Q: Which surface of the target does this nanobody cover? The target is a cupin from Nocardioidaceae.

Target sequence: MHIHREDESQTVYGGNFVGEVHLEMLDEAEDESKPDIARVSFEGAAVTHWHSHPGGQRLLILDGRARVGTESDGELQLEPGSFVYTPPGERHYHGSAQDGGCTMLAVTWGTTDWEDQTPPTIDTELDHHHNATTRSTK

Starting nanobody: QVQLVESGGGLVQAGGSLRLSCAASGIIFSDFSMAWYRQDPGKQRALVARISHVGRIKYDDSVKGRFTISRDNAKNTVHLQMNSLKPEDTAVYYCNAKDVAAQQRYWGQGTQVTVSS

Structure prediction before any mutation:
């Protein structure tokens, strides 16, 4: 039996995230057949870029209200206790639904395929119903 | 471009020591979990030692007390001090760098360690 005690979390700005994210690795995969297990806290309205996982991902919403989006299902808002499965290769994003933040347990297989594309903003533009996709130059 | 370059492998007699080094470039080294893996012929790579971005260390049971992993964030290097080497330590050793926030992994090309009896 191994017990993880709370370690210093890593604050992440930019790159593959919009806004401020705190990530704590609870169990680090030793090979691609095993998952990374992390506690991820999205501050305010923070969110991931679009991405996919070669071995899929499972999320459990621990606190706050989350948003999760896919191409086929659109965006859903989720409360604590909600469980999400994204199968291998499914493009998605996830984060906080509002300014109140959100915390998730993330269970992830394989090396993540990150995109430059950011998800839709949480504030709806009533005069312009465009969900424009913008790629950032690296 | 992310690059990991191992050095310090070679041939050594049983009971001897080697120090493996891995120089990393193209990453923010202090944000990465660094590890050494070994690969035996016909087997998958297996963890030998890992040192997290905050200095938390894990060893495979077979090397505890003999091997020491360390990192130098100023030089972007990770080291494996291998003491009291045994013939069963013979393998190709790989450096691994993992960005846990981005869930991305990088591998070096490996360095051969051969321990003769």
């Amino acid at each position: 039996m191994h017990i993880h005690r709370e370690d210093e979390s890593q604050t992440v700005y930019g790159g593959n995230f919009v806004g401020e994210v705190h990530l704590e690795m609870l169990d680090e995969a030793e090979d691609e057949s095993k998952p990374d297990i992390a506690r991820v806290s999205f501050e305010g309205a923070a969110v991931t870029h679009w991405h996919s996982h070669p071995g899929g991902q499972r999320l459990l919403i621990l606190d706050g209200r989350a948003r999760v989006g896919t191409e086929s299902d659109g965006e859903l808002q989720l409360e604590p206790g909600s469980f999400v499965y994204t199968p291998p290769g499914e493009r998605h994003y996830h984060g906080s639904a509002q300014d109140g933040g959100c915390t998730m347990l993330a269970v992830t297989w394989g090396t993540t395929d990150w995109e430059d594309q950011t998800p839709p903003t949480i504030d709806t533009e009533l005069d312009h119903h465009h969900n424009a996709t913008t790629r950032s130059t690296k | 471009q992310v690059q990991l370059v191992e050095s310090g492998g070679g041939l050594v007699q049983a009971g001897g020591s080697l120090r493996l080094s891995c120089a990393a470039s193209g990453i923010i080294f202090s944000d990465f979990s660094m590890a050494w893996y070994r690969q035996d012929p016909g087997k998958q790579r297996a963890l030998v030692a890992r040192i997290s971005h905050v200095g938390r260390i894990k060893y495979d049971d077979s090397v505890k007390g003999r091997f020491t992993i360390s990192r130098d964030n100023a030089k972007n290097t990770v080291h494996l001090q291998m003491n009291s080497l045994k013939p069963e330590d013979t393998a190709v050793y790989y450096c691994n760098a993992k960005d846990v926030a981005a869930q991305q992994r990088y591998w070096g090309q490996g360095t051969q360690v051969t321990v003769s009896s």

A: It covers several strands and their neighbouring loops, a mix of acidic, polar and hydrophobic residues. Every structure and binding effect here is a prediction, with no measurement behind it. Numbering runs sequentially along each chain.

Q: The first round is D31T, in CDR1. The backbone of D31 hydrogen-bonds to target Q10. Does the mutation raise binding?

A: It doesn't; predicted binding is flat, so the starting design remains the baseline, the best so far. T31 cannot be placed reliably, though a backbone contact may tolerate different side chains.

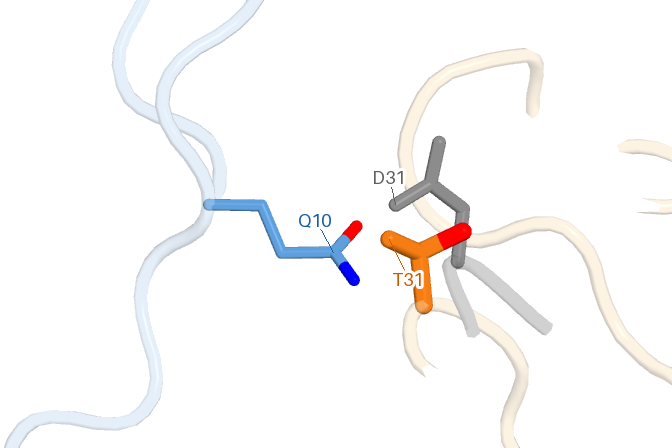
D31T near target Q10, with the old side chain gray, the new one orange and target residues blue. Each close-up shows one of several predicted models, with close polar atoms joined by dashes; the description keeps to bonds found in a majority of the models.

Q: In CDR3, K98 forms salt bridges with target E28 and D36, while Q103 rests against target T108 and hydrogen-bonds to T112. Imagine K98S+Q103N. How would affinity compare?

A: It is predicted to be lower, and the pair is dropped. The new contacts are uncertain. Losing the lysine's charge is a plausible cause, but this round cannot separate the mutations.

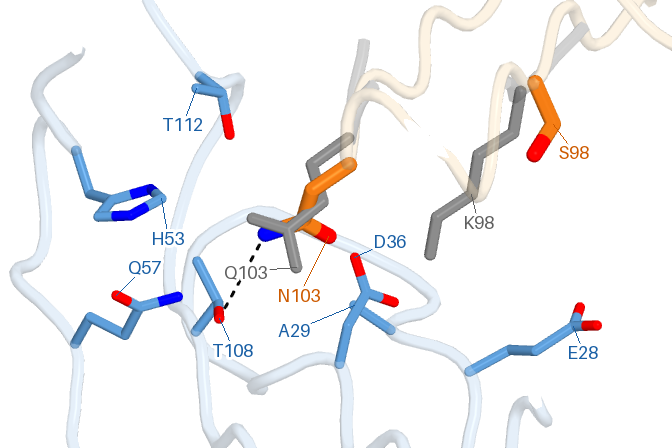
K98S+Q103N with target E28, A29, D36, H53, Q57, T108 and T112.

Q: R50, in CDR2, lies against target E28 in a salt bridge. Is R50I better, worse or the same?

A: Worse, by prediction, so R50 stays. No dependable pose emerges, but isoleucine presumably cannot replace a positive charge beside glutamate.

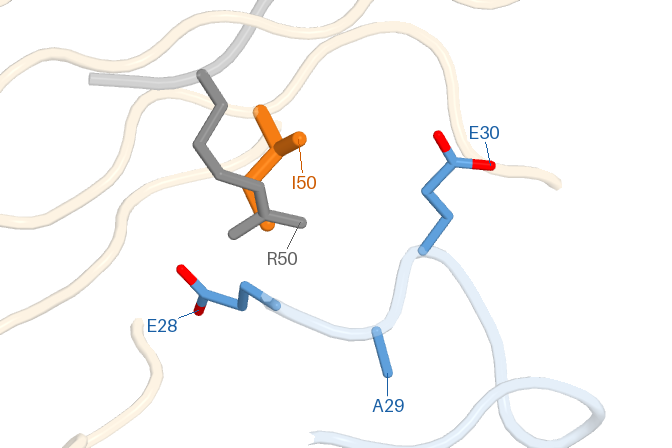
R50I with target E28, A29 and E30.

Q: V100, in CDR3, sits against target L23 and M25. Suppose V100L were introduced. What would happen to binding?

A: Little change is expected, and the baseline keeps valine. Leucine still meets M25, which suggests that either hydrophobic side chain serves this patch.

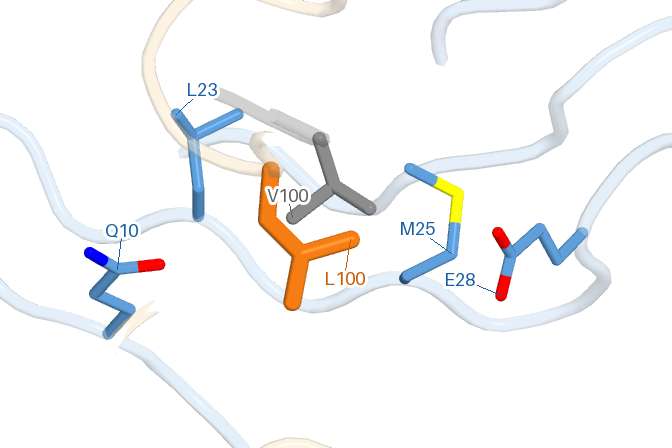
V100L with target Q10, L23, M25 and E28.

Q: R105, in CDR3, forms a salt bridge with target D36. Does R105D gain or lose affinity?

A: It loses predicted affinity and is discarded. Its placement is unclear, but two aspartates would probably repel where opposite charges attracted.

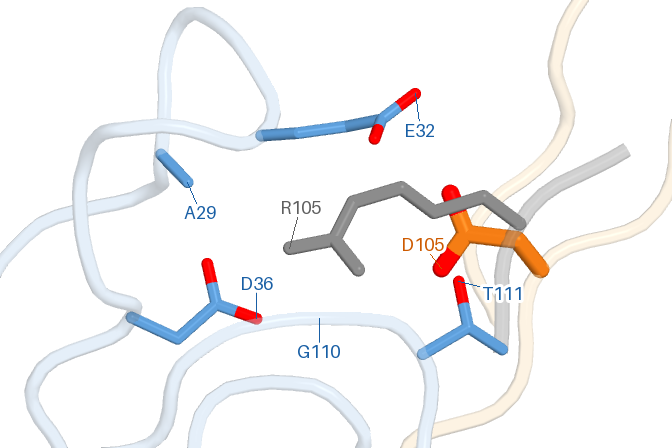
R105D with target A29, E32, D36, G110 and T111.

Q: S33, in CDR1, hydrogen-bonds to target E28. Is S33N expected to keep, gain or lose binding?

A: It is expected to gain, and joins the baseline. N33 keeps the bond, while binder R105 adds a salt bridge to E28 and a hydrogen bond to the backbone of target A29. Binder R50 loses its bridge to E28. The benefit may come from this exchange of partners.

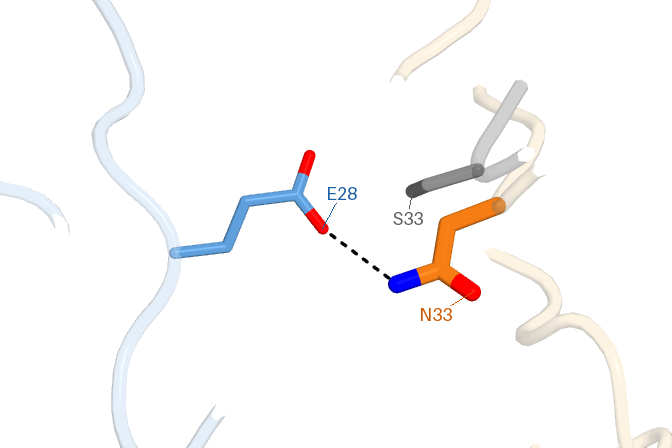
S33N with target E28.

Q: With R105 now holding target E28 and A29, does R105L raise binding?

A: It doesn't; it lowers predicted binding, so arginine stays. Leucine's position is unresolved, but its side chain can supply neither the salt bridge nor the hydrogen bond, which likely explains the loss.

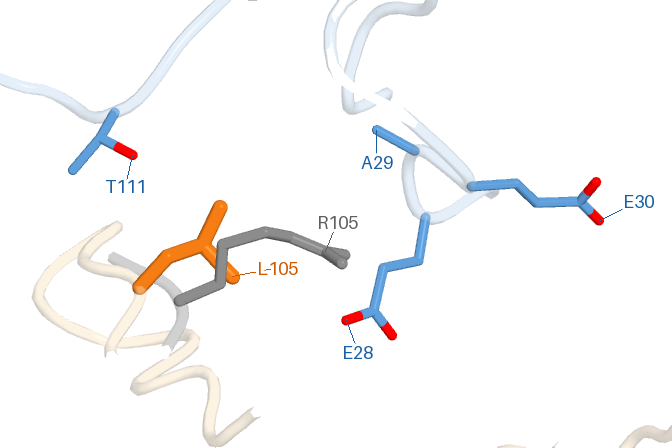
R105L with target E28, A29, E30 and T111.

Q: R50 now only grazes target E28 and E30. Imagine the baseline with just R50L. How would affinity compare?

A: Computed affinity is far lower, and R50 is retained. The variant has no trustworthy pose, and such light contacts don't explain the drop. Arginine may help by offsetting the nearby negative charge.

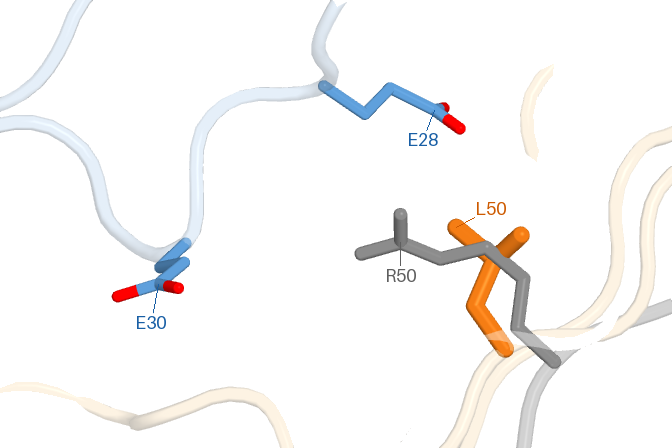
R50L with target E28 and E30.

Q: Q103 still touches target T108 and hydrogen-bonds to T112. Is Q103N alone better, worse or the same?

A: Better in the prediction, and it is carried forward. N103 keeps the T112 bonds, including one between backbones, packs against that residue and adds a hydrogen bond to the backbone of target G110. The shorter amide seems to suit this loop, although binder V100 loses touch with target L23. That points to K98S as the earlier pair's problem, albeit on a different baseline.

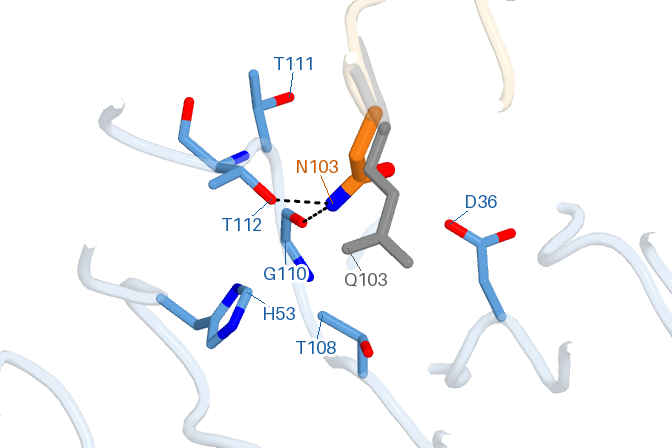
Q103N with target D36, H53, T108, G110, T111 and T112.

Q: In CDR2, H53 lies against target E8 and Q10 and bonds to the E8 backbone. R56 hydrogen-bonds to target H4 and forms salt bridges with E6 and E8. Suppose H53P+R56D were introduced. What would happen?

A: Binding is predicted to weaken greatly, so neither is kept. The geometry is uncertain. Proline could distort the loop and aspartate could repel the glutamates, but their effects cannot be separated.

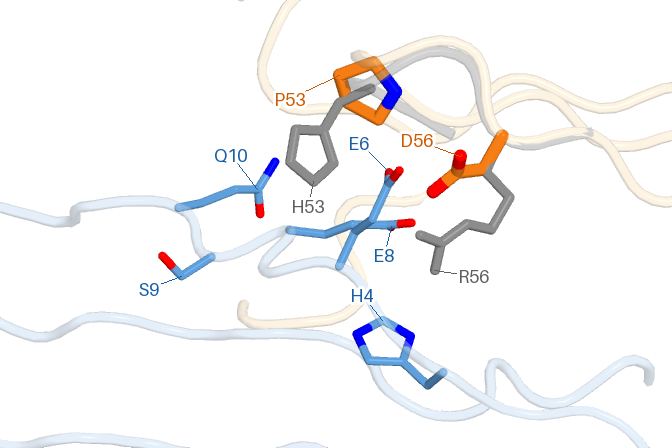
H53P+R56D laid onto the earlier design's pose, with target H4, E6, E8, S9 and Q10.

Q: A102, in CDR3, hydrogen-bonds through its backbone to target W114. Does A102S gain or lose affinity?

A: It loses a great deal of predicted affinity, and alanine stays. Serine has no reliable placement, and the backbone bond doesn't explain the result. Perhaps a hydroxyl is poorly accommodated near the aromatic ring.

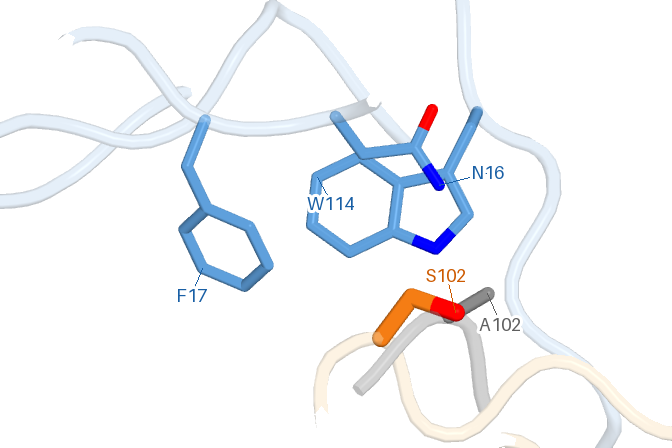
A102S with target N16, F17 and W114.

Q: N33 hydrogen-bonds to target E28. Should N33K keep, gain or lose binding?

A: A large loss is expected, leaving the baseline unchanged. Where lysine settles is unclear. Despite its complementary charge, it may be too long, or too close to the binder's other positive residues.

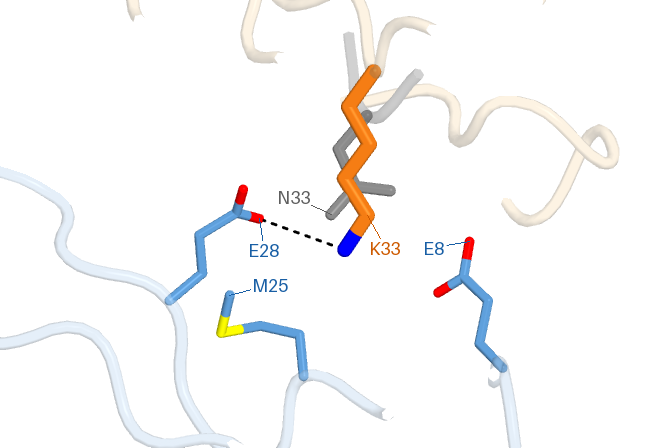
N33K with target E8, M25 and E28.

Q: D31 still bonds to target Q10 through its backbone. Does D31T raise binding on the present baseline?

A: It does, by prediction, and is adopted. T31 keeps that bond, and binder H53 gains a hydrogen bond to Q10. Since the same mutation is neutral in the starting design, its value apparently depends on S33N, Q103N or both.

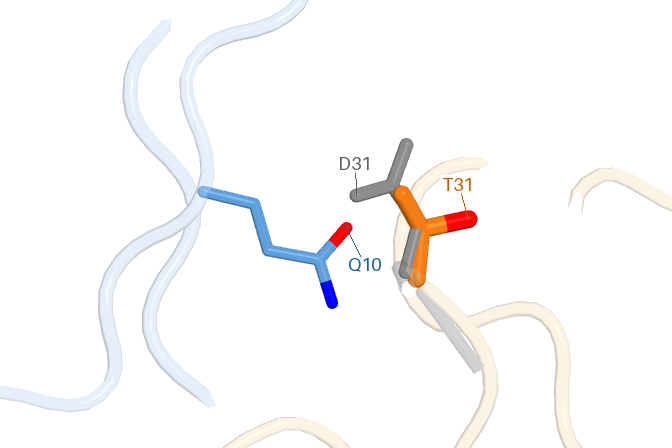
D31T with target Q10.

Q: S52, in CDR2, just brushes target E8. Imagine a version differing only by S52F. How would its affinity compare?

A: Modelled affinity is lower, so serine remains. F52 makes only glancing contact with target M25 and E28. Binder R50 regains its E28 salt bridge and binder R56 bonds to the M25 backbone, but hydrogen bonds from binder T31, R50 and H53 disappear. The bulky ring probably shifts the surrounding fit.

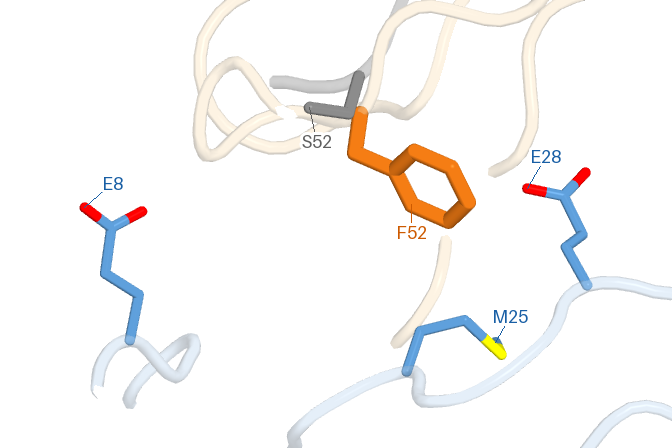
S52F with target E8, M25 and E28.

Q: N33 bonds to target E28, and R56 forms salt bridges with target E6 and E8. Is N33H+R56S better, worse or the same?

A: Predicted binding is better, and both enter the baseline. H33 keeps the E28 hydrogen bond, S56 makes one to E8, and binder R50 recovers its salt bridge with E28. Compact polar partners may suffice at both sites, but neither mutation can be credited alone.

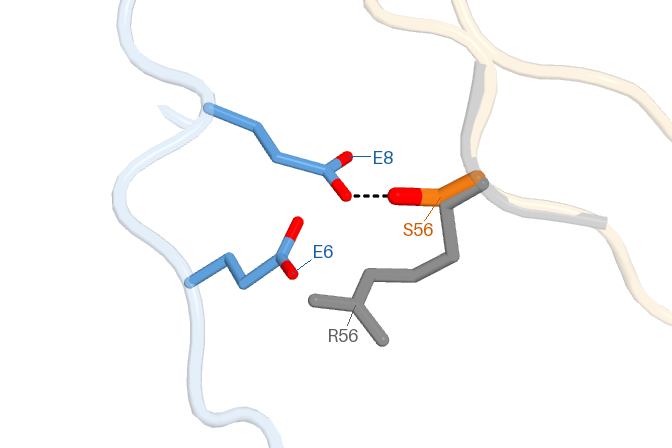
R56S with target E6 and E8.

Q: R105 still pairs with target E28 and bonds to the A29 backbone. Suppose R105E were introduced. What would happen to binding?

A: It is expected to weaken sharply, and arginine stays. The new contacts cannot be established, but with aspartate and leucine also losing, the position appears to need a positive hydrogen-bond donor.

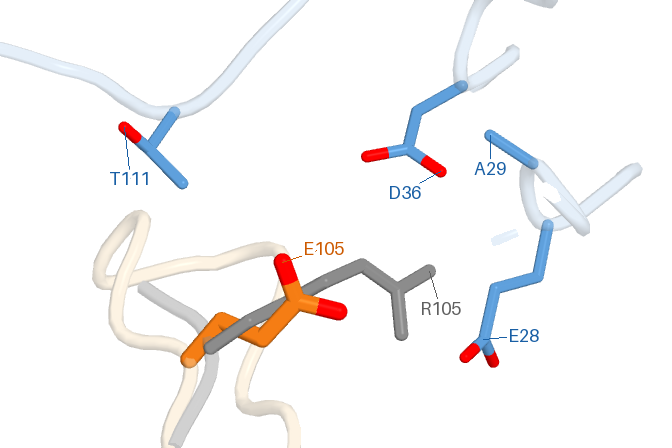
R105E laid onto the earlier design's pose, with target E28, A29, D36 and T111.

Q: Binder H53 packs against target E8 and Q10 and hydrogen-bonds to both. Does H53R gain or lose affinity?

A: It loses heavily in the prediction and is set aside. Arginine's pose is doubtful; its long chain probably cannot reproduce the ring's close fit.

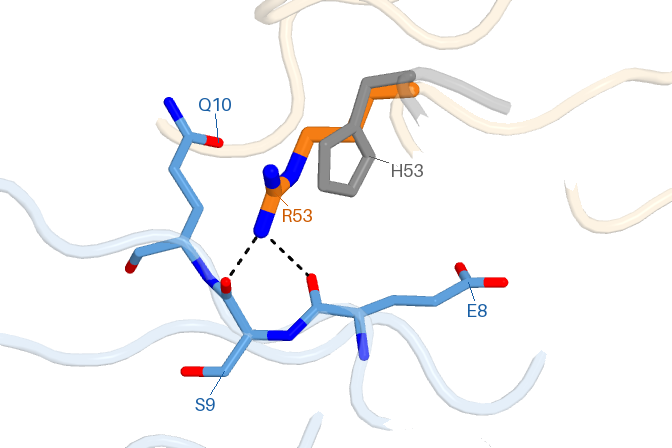
H53R with target E8, S9 and Q10.

Q: S52 still scarcely meets target E8. Is S52W expected to keep, gain or lose binding?

A: It is expected to lose by a wide margin, so serine stays. No firm pose is available, but tryptophan plausibly crowds the site, as phenylalanine seems to.

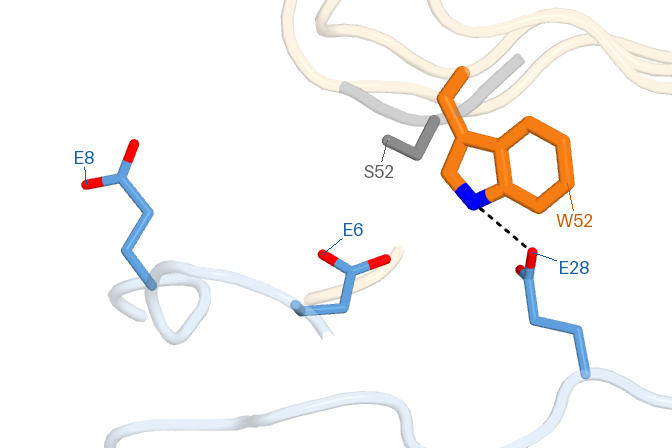
S52W with target E6, E8 and E28.

Q: Which design is best overall?

A: The one carrying D31T+S33H+R56S+Q103N relative to the start. It is predicted to bind far better, with a confidently modelled interface.

Final sequence: QVQLVESGGGLVQAGGSLRLSCAASGIIFSTFHMAWYRQDPGKQRALVARISHVGSIKYDDSVKGRFTISRDNAKNTVHLQMNSLKPEDTAVYYCNAKDVAANQRYWGQGTQVTVSS

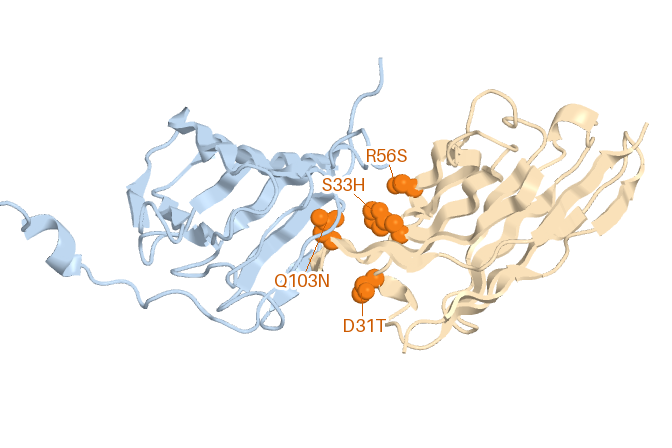
The whole final complex, with the target pale blue, the binder pale orange and side chains that differ from the start as orange spheres.

Q: What does this target want from a binder?

A: The predictions favor positive charges facing target E28, E30 and D36: binder R50 and R105, probably K98, and the untested K58. Framework Y37 and L47 also contact target E30. In CDR3, they favor hydrophobic V100 and A101 against target M25 and V12, alanine at 102 beside target W114, and a short amide at 103 bonding to target G110 and T112.

Elsewhere they favor compact polar residues: T31 and H53 by target Q10, a small S52, and the combination of H33 and S56, facing target E28 and E8 respectively. They disfavor aliphatic replacements at 50 or 105, acids at 105, large rings at 52 and serine at 102. Lysine at 33 and arginine at 53 also fare badly, so even on this acidic surface a positive charge seems to help only where its side chain fits.